# Side-chain replacements in a nanobody against a Sporosarcina thioesterase domain protein

Target, a thioesterase domain-containing protein from a Sporosarcina species: MGDVCVKTVVSDKVKNINNTLHGGAIVSLMDVAISSTLRSIHPEPVTTVSLTTNFINPAEFGKTVYASASIVDSKSRIRYVNSRVLDEDGKVIADGMGVFSLLKTNNKT

Starting nanobody (VHH), 116 residues: QVQLQESGGGLVQAGGSLRLSCVASGRISSNYMTVWFRQAPGKERKFVAAILNRSTTYAESVKGRFTISRDNAKNTVHLQMNSLKPEDTAVYYCHSTDMRTWNDYWGKGTQVTVSS

Here is the predicted structure of the unmutated complex.
Amino acid sequence: MGDVCVKTVVSDKVKNINNTLHGGAIVSLMDVAISSTLRSIHPEPVTTVSLTTNFINPAEFGKTVYASASIVDSKSRIRYVNSRVLDEDGKVIADGMGVFSLLKTNNKT
Amino acid sequence: QVQLQESGGGLVQAGGSLRLSCVASGRISSNYMTVWFRQAPGKERKFVAAILNRSTTYAESVKGRFTISRDNAKNTVHLQMNSLKPEDTAVYYCHSTDMRTWNDYWGKGTQVTVSS
Repeated sequence: MGDVCVKTVVSDKVKNINNTLHGGAIVSLMDVAISSTLRSIHPEPVTTVSLTTNFINPAEFGKTVYASASIVDSKSRIRYVNSRVLDEDGKVIADGMGVFSLLKTNNKT
Repeated sequence: QVQLQESGGGLVQAGGSLRLSCVASGRISSNYMTVWFRQAPGKERKFVAAILNRSTTYAESVKGRFTISRDNAKNTVHLQMNSLKPEDTAVYYCHSTDMRTWNDYWGKGTQVTVSS
């Protein structure tokens, strides 16, 4: 299943000297889209095993960006999820590839 | 290879409706996102609406007036445009991303003209 979520402002709090600082905000947005996608399907809590990000174009201050995520494979409790961030002009800001684990509700103890 | 073909554009009076279609030919996975963009003369291309599976997102300027939908059996995405305004005049492009491979595909665009 897939999801498209909106983050309306890459705001002053994510201002950067270069794309690295925007990179942190972009990764956070992708994580939200991935988590939303996984929770729409699975009742279990999820945890990030890894998330690899390719930064393609800078995210311009003040513009709206849109994150999407889709599960591309599943094995046992593992979900392989791809994510992409676009801006409102259609520029590809970033691509992400993640490995996520569904956690058993009772295994925490 | 995948090719996208837009249709359904044309001239319409303000307050009217149009339905755009974006037909994907060739092999495309079920995990693809389609986005409609529009570009008015002399302006940057702008996001209009997106669909991935059943999830949809809209630009604020079109919320409540436009509806994006997908017919998976025909590999077709529709943009229903109601209550059209002169400001909606633009070339409308469909763009699809295969979420498994990140291959991108663009249509050639269809003109929508809304007269007052």

The site lay mostly on the target's strands, with neighbouring loops at M1 and E88–G90. The binder's CDR3 lay across target S68–V72, N82–R84 and D95, its CDR2 met the target's N-terminus, and its framework reached target K63, Y66 and E88–G90. Residues are numbered sequentially along each chain, not by an antibody scheme.

All structures and binding outcomes here were computed, and none was measured in an assay. Each candidate carried replacements in the binder and was compared with the reference, the best design up to that point, initially the starting nanobody.

## Candidate 1: T97I and W102S

T97I with W102S was far inferior by the score. Binder T97 had hydrogen-bonded to target R84, while W102 had covered target N82, R84 and D95–M97. The candidate had no reliable pose. Isoleucine lacks the hydroxyl and serine offers little surface, so either change could have undermined this patch.

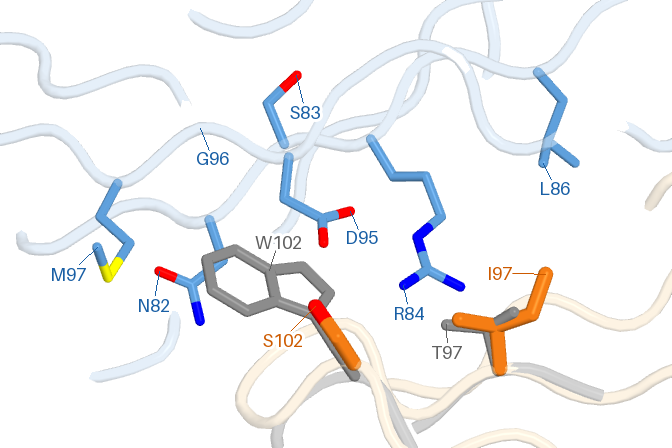
W102S and T97I, overlaid on the earlier pose near target N82, R84 and D95, with old side chains gray, new ones orange and target residues blue. These views use one predicted model apiece and draw its polar contacts as dashes; the text follows the consensus of the predictions, so the two can differ.

## Candidate 2: W102L and D104E

W102L and D104E gave a superior score, and this candidate became the reference. Binder L102 covered less than tryptophan had, but still packed against target R84 and D95 and added a backbone hydrogen bond to R84. The smaller side chain may have let the main chain settle closer.

Binder E104 only grazed target R84 and V92, whereas D104 had formed a salt bridge with R84. The binder also lost the K46 salt bridge to target D89 and the S55 hydrogen bonds to target D3 and V4, so the contacts explained the gain only partly.

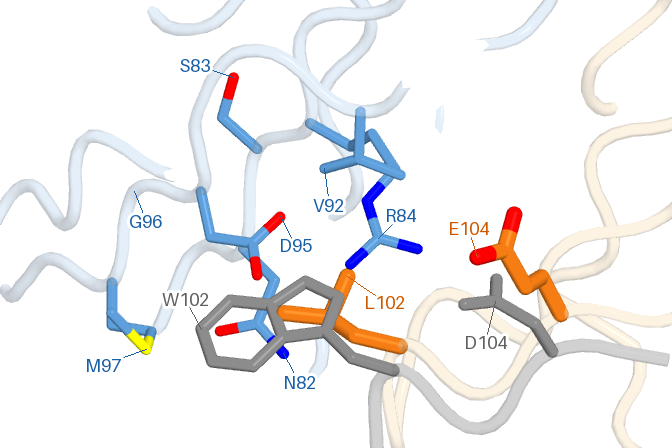
W102L and D104E beside target N82, R84, V92 and D95.

## Candidate 3: M33L and L102W

Combining M33L with L102W proved inferior by the score. Binder M33 had rested on target S68, which the branched leucine hardly reached. W102 spread over target N82–R84 and D95 but lacked the backbone hydrogen bond to R84, and binder R100 lost its own to target N82. These losses may have outweighed a new salt bridge from binder E104 to target R84.

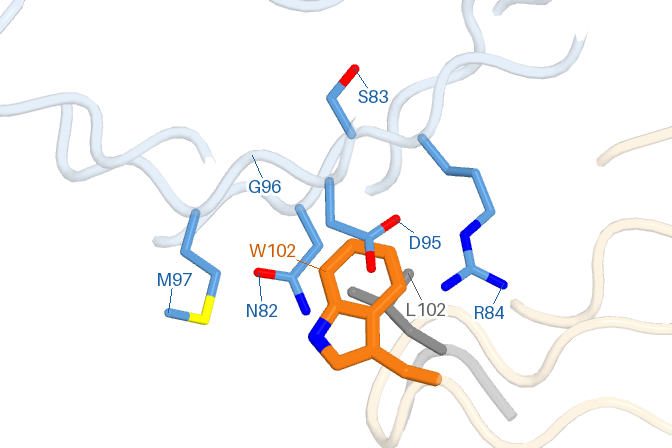
L102W near target N82, S83, R84 and D95.

## Candidate 4: L52F and N53H

With L52F and N53H, the score was far inferior. Binder L52 had lightly touched target D3, S68 and A69, and N53 had brushed target M1 and D3. No dependable pose emerged. Two adjacent rings may have been difficult to accommodate, although the sparse original contacts gave little evidence.

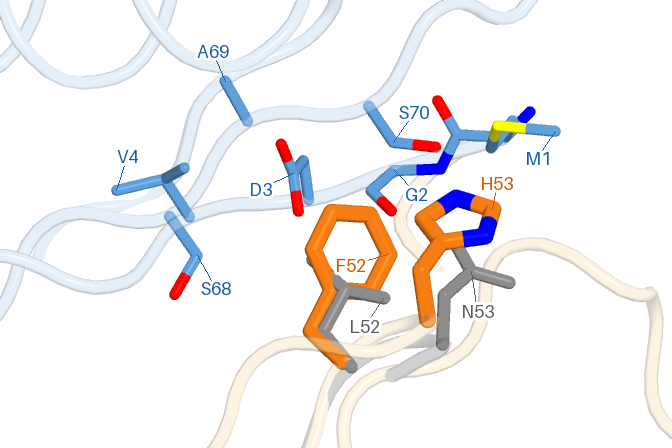
L52F and N53H, overlaid on the earlier pose by target M1–V4 and S68–S70.

## Candidate 5: T57H and L102I

The pair T57H and L102I scored as far inferior to the reference. Binder H57 kept threonine's contact with target Y66 and added V6. I102 retained leucine's packing and backbone bond and also reached target N82, while binder E104 gained a salt bridge to target R84. These added contacts did not explain the drop.

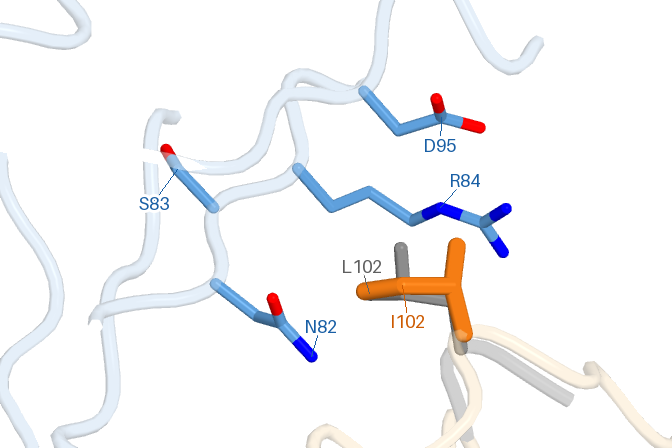
L102I beside target N82, R84 and D95.

## Candidate 6: T57F and R100S

T57F plus R100S was also far inferior by the score, and its pose was uncertain. Binder T57 had packed against target Y66. R100 had lain against target V72, hydrogen-bonded to that residue's backbone, and bonded through its own backbone to target N82. Serine probably could not span the distance to V72, and phenylalanine may have crowded Y66.

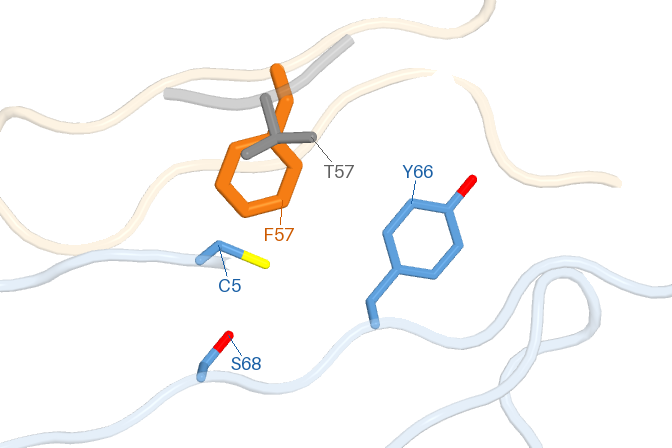
T57F near target C5, Y66 and S68.

## Candidate 7: L52Y and S55V

A far inferior score followed L52Y and S55V. Binder L52 and S55 had made only glancing contacts around target D3, and the candidate could not be placed with confidence. Tyrosine added bulk, while valine removed a hydroxyl that had bonded to the target's N-terminal strand in the starting design. Either might have mattered.

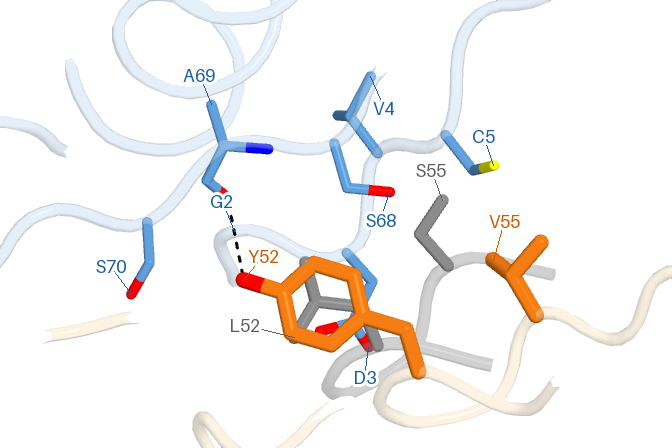
L52Y and S55V alongside target G2–C5 and S68–S70.

## Candidate 8: S55A and L102G

By the score, S55A with L102G was far inferior. The model found no convincing pose. Alanine removed the binder's hydroxyl near target D3–C5, and glycine removed the whole side chain that had packed against target R84 and D95. Glycine could also have made CDR3 more flexible, disfavouring its backbone bond to R84.

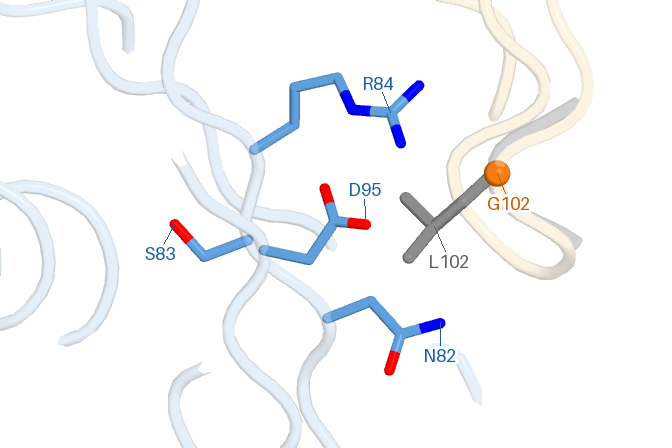
L102G, overlaid on the earlier pose by target N82, R84 and D95.

## Candidate 9: L52H and S55Y

L52H and S55Y together were far inferior by the score. Both binder positions went from light to fuller contact: H52 packed against target D3 and hydrogen-bonded to S68, and Y55 lay against target D3 and V4. The contacts offered no explanation for the decline.

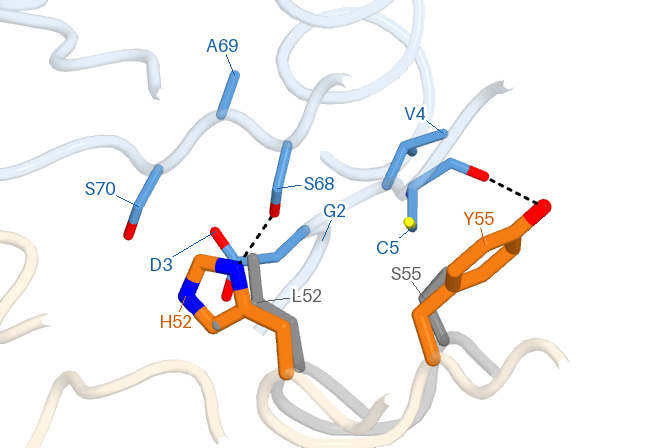
L52H and S55Y near target D3, V4 and S68.

## Candidate 10: Y58N and L102Q

The candidate carrying Y58N and L102Q had a far inferior score. Binder Y58 had brushed target K7, whereas N58 made no lasting contact. Q102 kept the backbone bond to target R84 and bonded to the S83 backbone, but lost leucine's packing on R84 and D95. Binder K46 and S55 recovered their starting polar contacts, which apparently did not compensate.

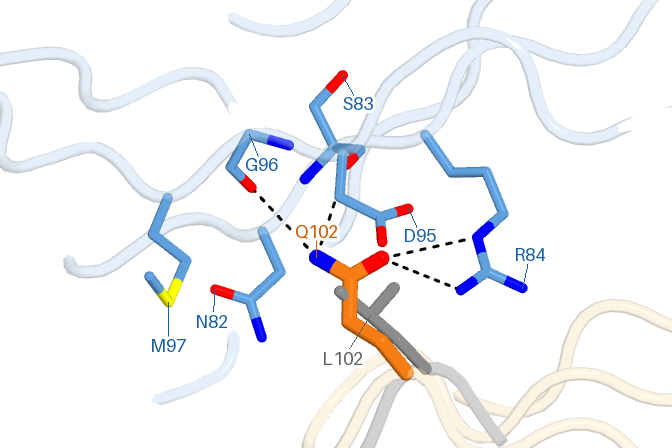
L102Q beside target S83, R84 and D95.

## Candidate 11: L102E and E104D

L102E with E104D came out far inferior by the score and yielded no trustworthy pose. The binder's nonpolar contact with target R84 and D95 was exchanged for a carboxylate, which D95 may have repelled. Binder E104 had only skimmed target R84 and V92, and aspartate had been compatible with the starting pose, making position 102 the likelier cause.

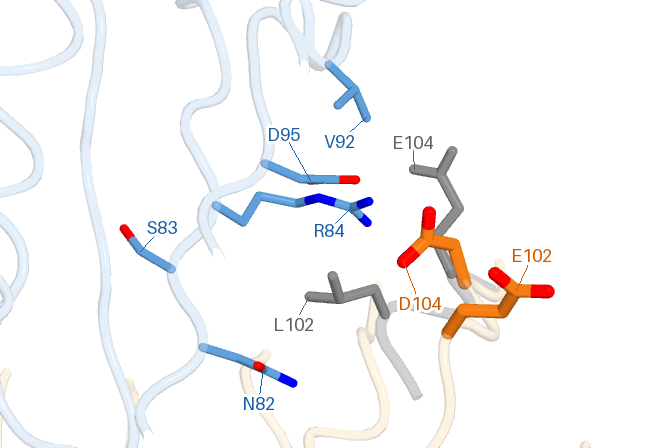
L102E and E104D, overlaid on the earlier pose near target R84, V92 and D95.

## Candidate 12: T34N and T57E

T34N with T57E was superior by the score, and both were carried into the new reference alongside L102 and E104. Binder position 34 had no persistent target contact before or after. Position 57 shifted its packing from target Y66 to V4, and binder K46 regained its salt bridge to target D89. A small adjustment of the pose may have helped, but neither replacement could be credited alone.

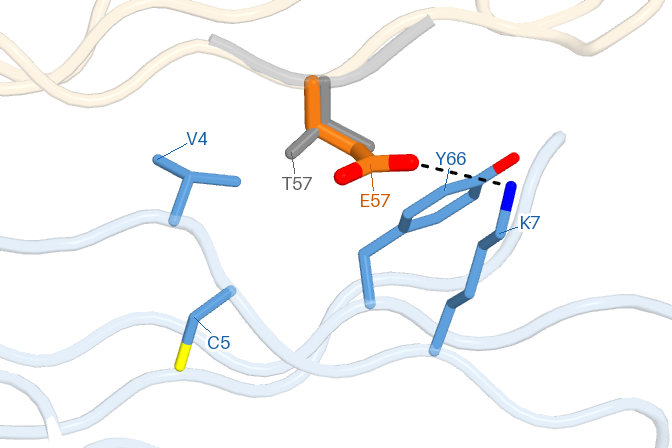
T57E near target V4, K7 and Y66.

## Candidate 13: S55T and L102Y

Against the new reference, S55T with L102Y was far inferior by the score. Binder S55 had hydrogen-bonded to target D3 and the V4 backbone, whereas T55 bonded to the D3 backbone. Y102 kept leucine's contacts and added bonds to the backbone of target S83 and G96.

Elsewhere, binder N31 lost its bond to target I71, M33 moved from target S68 to L86, and M99 traded target A69 for R84. This suggested that the larger side chains had displaced the binder from the S68–I71 strand.

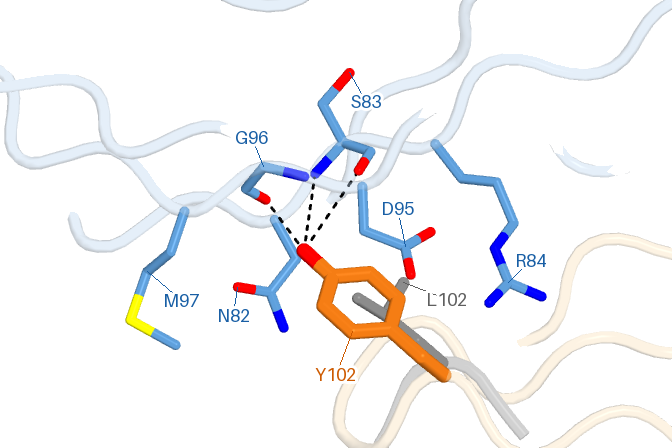
L102Y among target S83, R84, D95 and G96.

## Candidate 14: Y32T and R54G

Y32T and R54G left the score essentially level, and the reference was kept. Neither binder position touched the target consistently, before or after, which probably explained the tolerance. Binder W106 gained contact with target G90, while L52 lost contact with target V4.

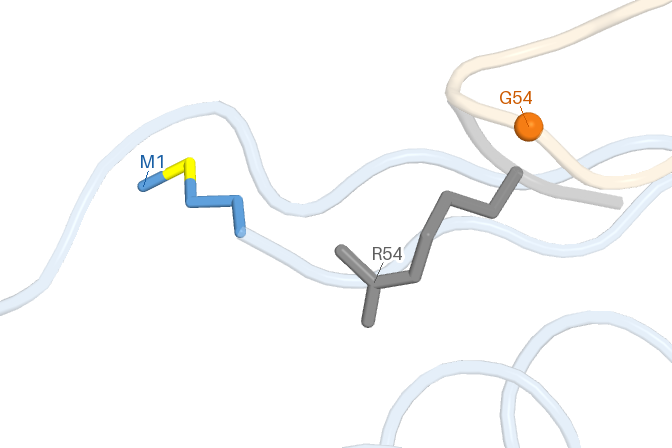
R54G shown with target M1.

## Candidate 15: T56D and L102K

An inferior score came from T56D with L102K. Binder position 56 remained without stable contact. K102 preserved leucine's packing and backbone bond, bonded to the target S83 backbone and formed a salt bridge with target D95, but also brought positive charge close to R84. That repulsion may have offset the bridge. Binder M33 and L52 also lost their packing on target S68 and V4, respectively.

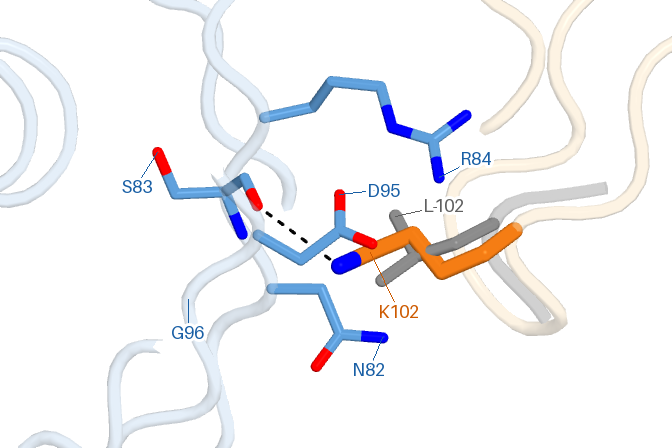
L102K near target S83, R84 and D95.

## Candidate 16: L52F and N53D

L52F paired with N53D was inferior by the score. Binder L52 had packed along target G2–V4, whereas F52 kept D3 and turned toward target S68–S70. N53 had rested on target M1 and G2, but D53 lost that packing and sat near the like charge of target D3, a plausible penalty. Binder N31 also lost its bond to target I71.

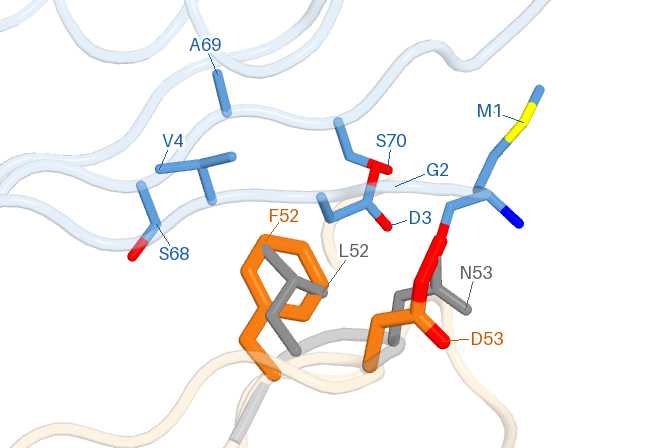
L52F and N53D beside target M1–V4 and S68–S70.

## Candidate 17: E57R and T97L

For E57R with T97L, the score was far inferior and the pose unresolved. Binder E57 had packed against target V4, and T97 against target R84. Arginine reversed the charge at 57, while leucine put a larger, nonpolar group next to R84. As in candidate 1, a hydrophobic residue at 97 accompanied loss of the pose, though again with a second change.

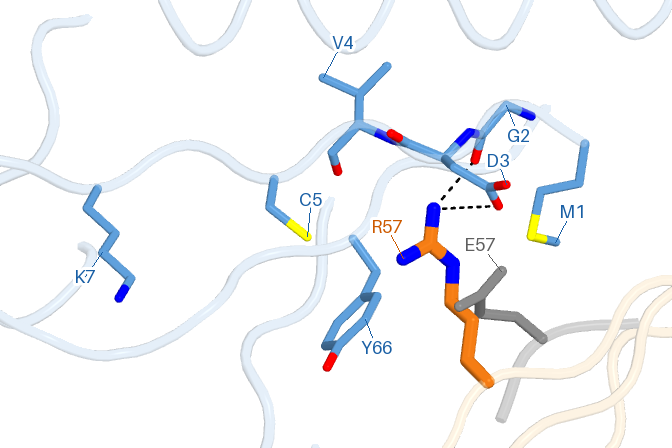
E57R near target V4, K7 and Y66.

## Candidate 18: R54G and E104Q

R54G with E104Q scored as far inferior. Binder position 54 still had no steady contact, and Q104 grazed target R84 and V92 much as glutamate had. Since R54G had been tolerated in candidate 14, E104Q was the likelier cause. A negative charge may have helped near R84 even without a persistent salt bridge.

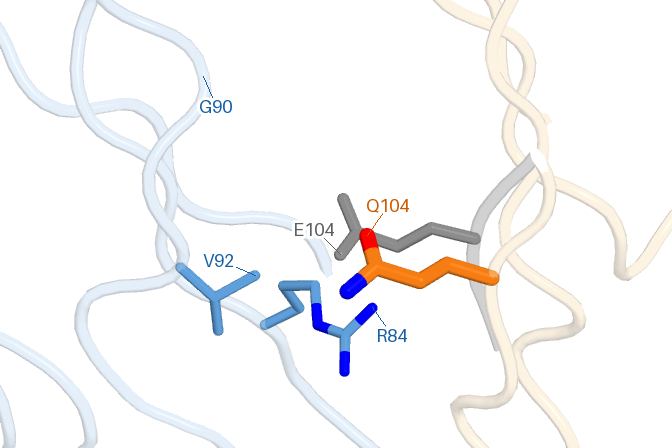
E104Q near target R84, G90 and V92.

## Candidate 19: N31D and H95R

N31D and H95R produced a far inferior score, with no credible pose. Binder N31 had hydrogen-bonded to target S70 and the I71 backbone, and aspartate lacks its amide hydrogen-bond donor. Binder H95 had only brushed target L86, where a long, charged arginine may have fitted poorly.

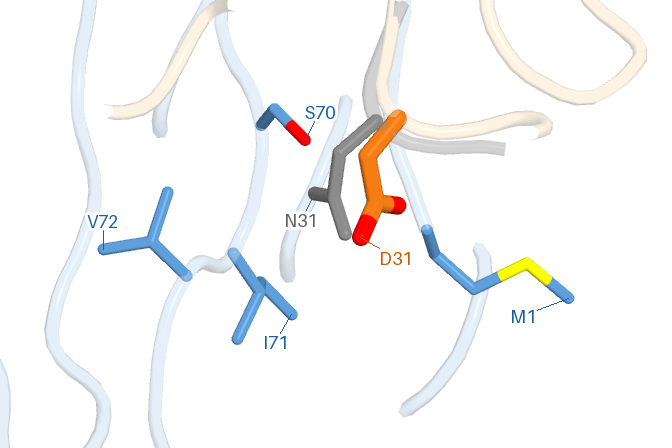
N31D, overlaid on the earlier pose by target S70, I71 and V72.

## The resulting design

Candidate 12 was the best overall. It carried T34N, T57E, W102L and D104E, was far superior to the starting nanobody by the score, and had a confidently predicted interface.

Final sequence: QVQLQESGGGLVQAGGSLRLSCVASGRISSNYMNVWFRQAPGKERKFVAAILNRSTEYAESVKGRFTISRDNAKNTVHLQMNSLKPEDTAVYYCHSTDMRTLNEYWGKGTQVTVSS

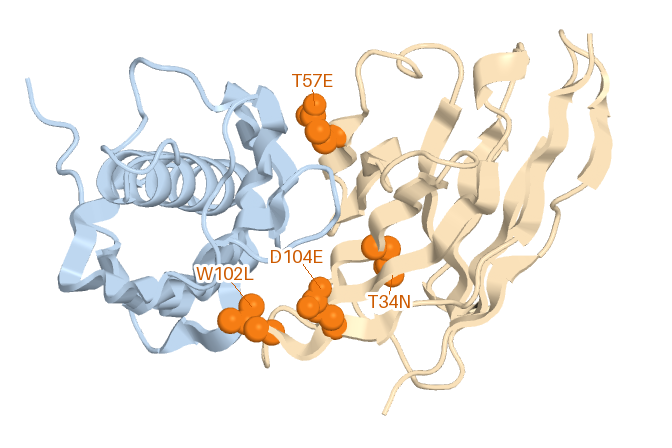
The whole final complex, with the target pale blue, the binder pale orange and side chains that differ from the start as orange spheres.

## What the predictions favored at this site

Because replacements came in pairs, preferences at single positions remained inferences. In CDR3, the predictions favored a medium-sized nonpolar leucine at binder 102, packed against target R84 and D95 and bonded through its backbone to R84. Nearby, they favored a small threonine at 97 and an acidic residue at 104. The long side chains of binder M99 and R100 covered target S68–S70 and V72, while their backbones bonded to target N82.

In CDR1, the favored design used the amide of N31 to bond to target S70 and I71, and a flexible M33 against S68. Along the target's N-terminus, it used binder L52 and a neutral N53 for packing, the small S55 hydroxyl for hydrogen bonds, and E57 against V4. The framework, never varied, supplied aromatic F37 and F47 against target Y66 and E88–G90, with salt bridges from binder K46 to target E88 and D89 and from binder E44 to target K63.

The predictions disfavored candidates with rings at binder 52, 55 or 57, larger hydrophobic residues at 97, or tiny, polar, charged or aromatic replacements for L102, and even the one with isoleucine there. They also argued against acid beside target D3 or D95 and against neutralizing binder 104. Extra contacts alone did not bring stronger predicted binding.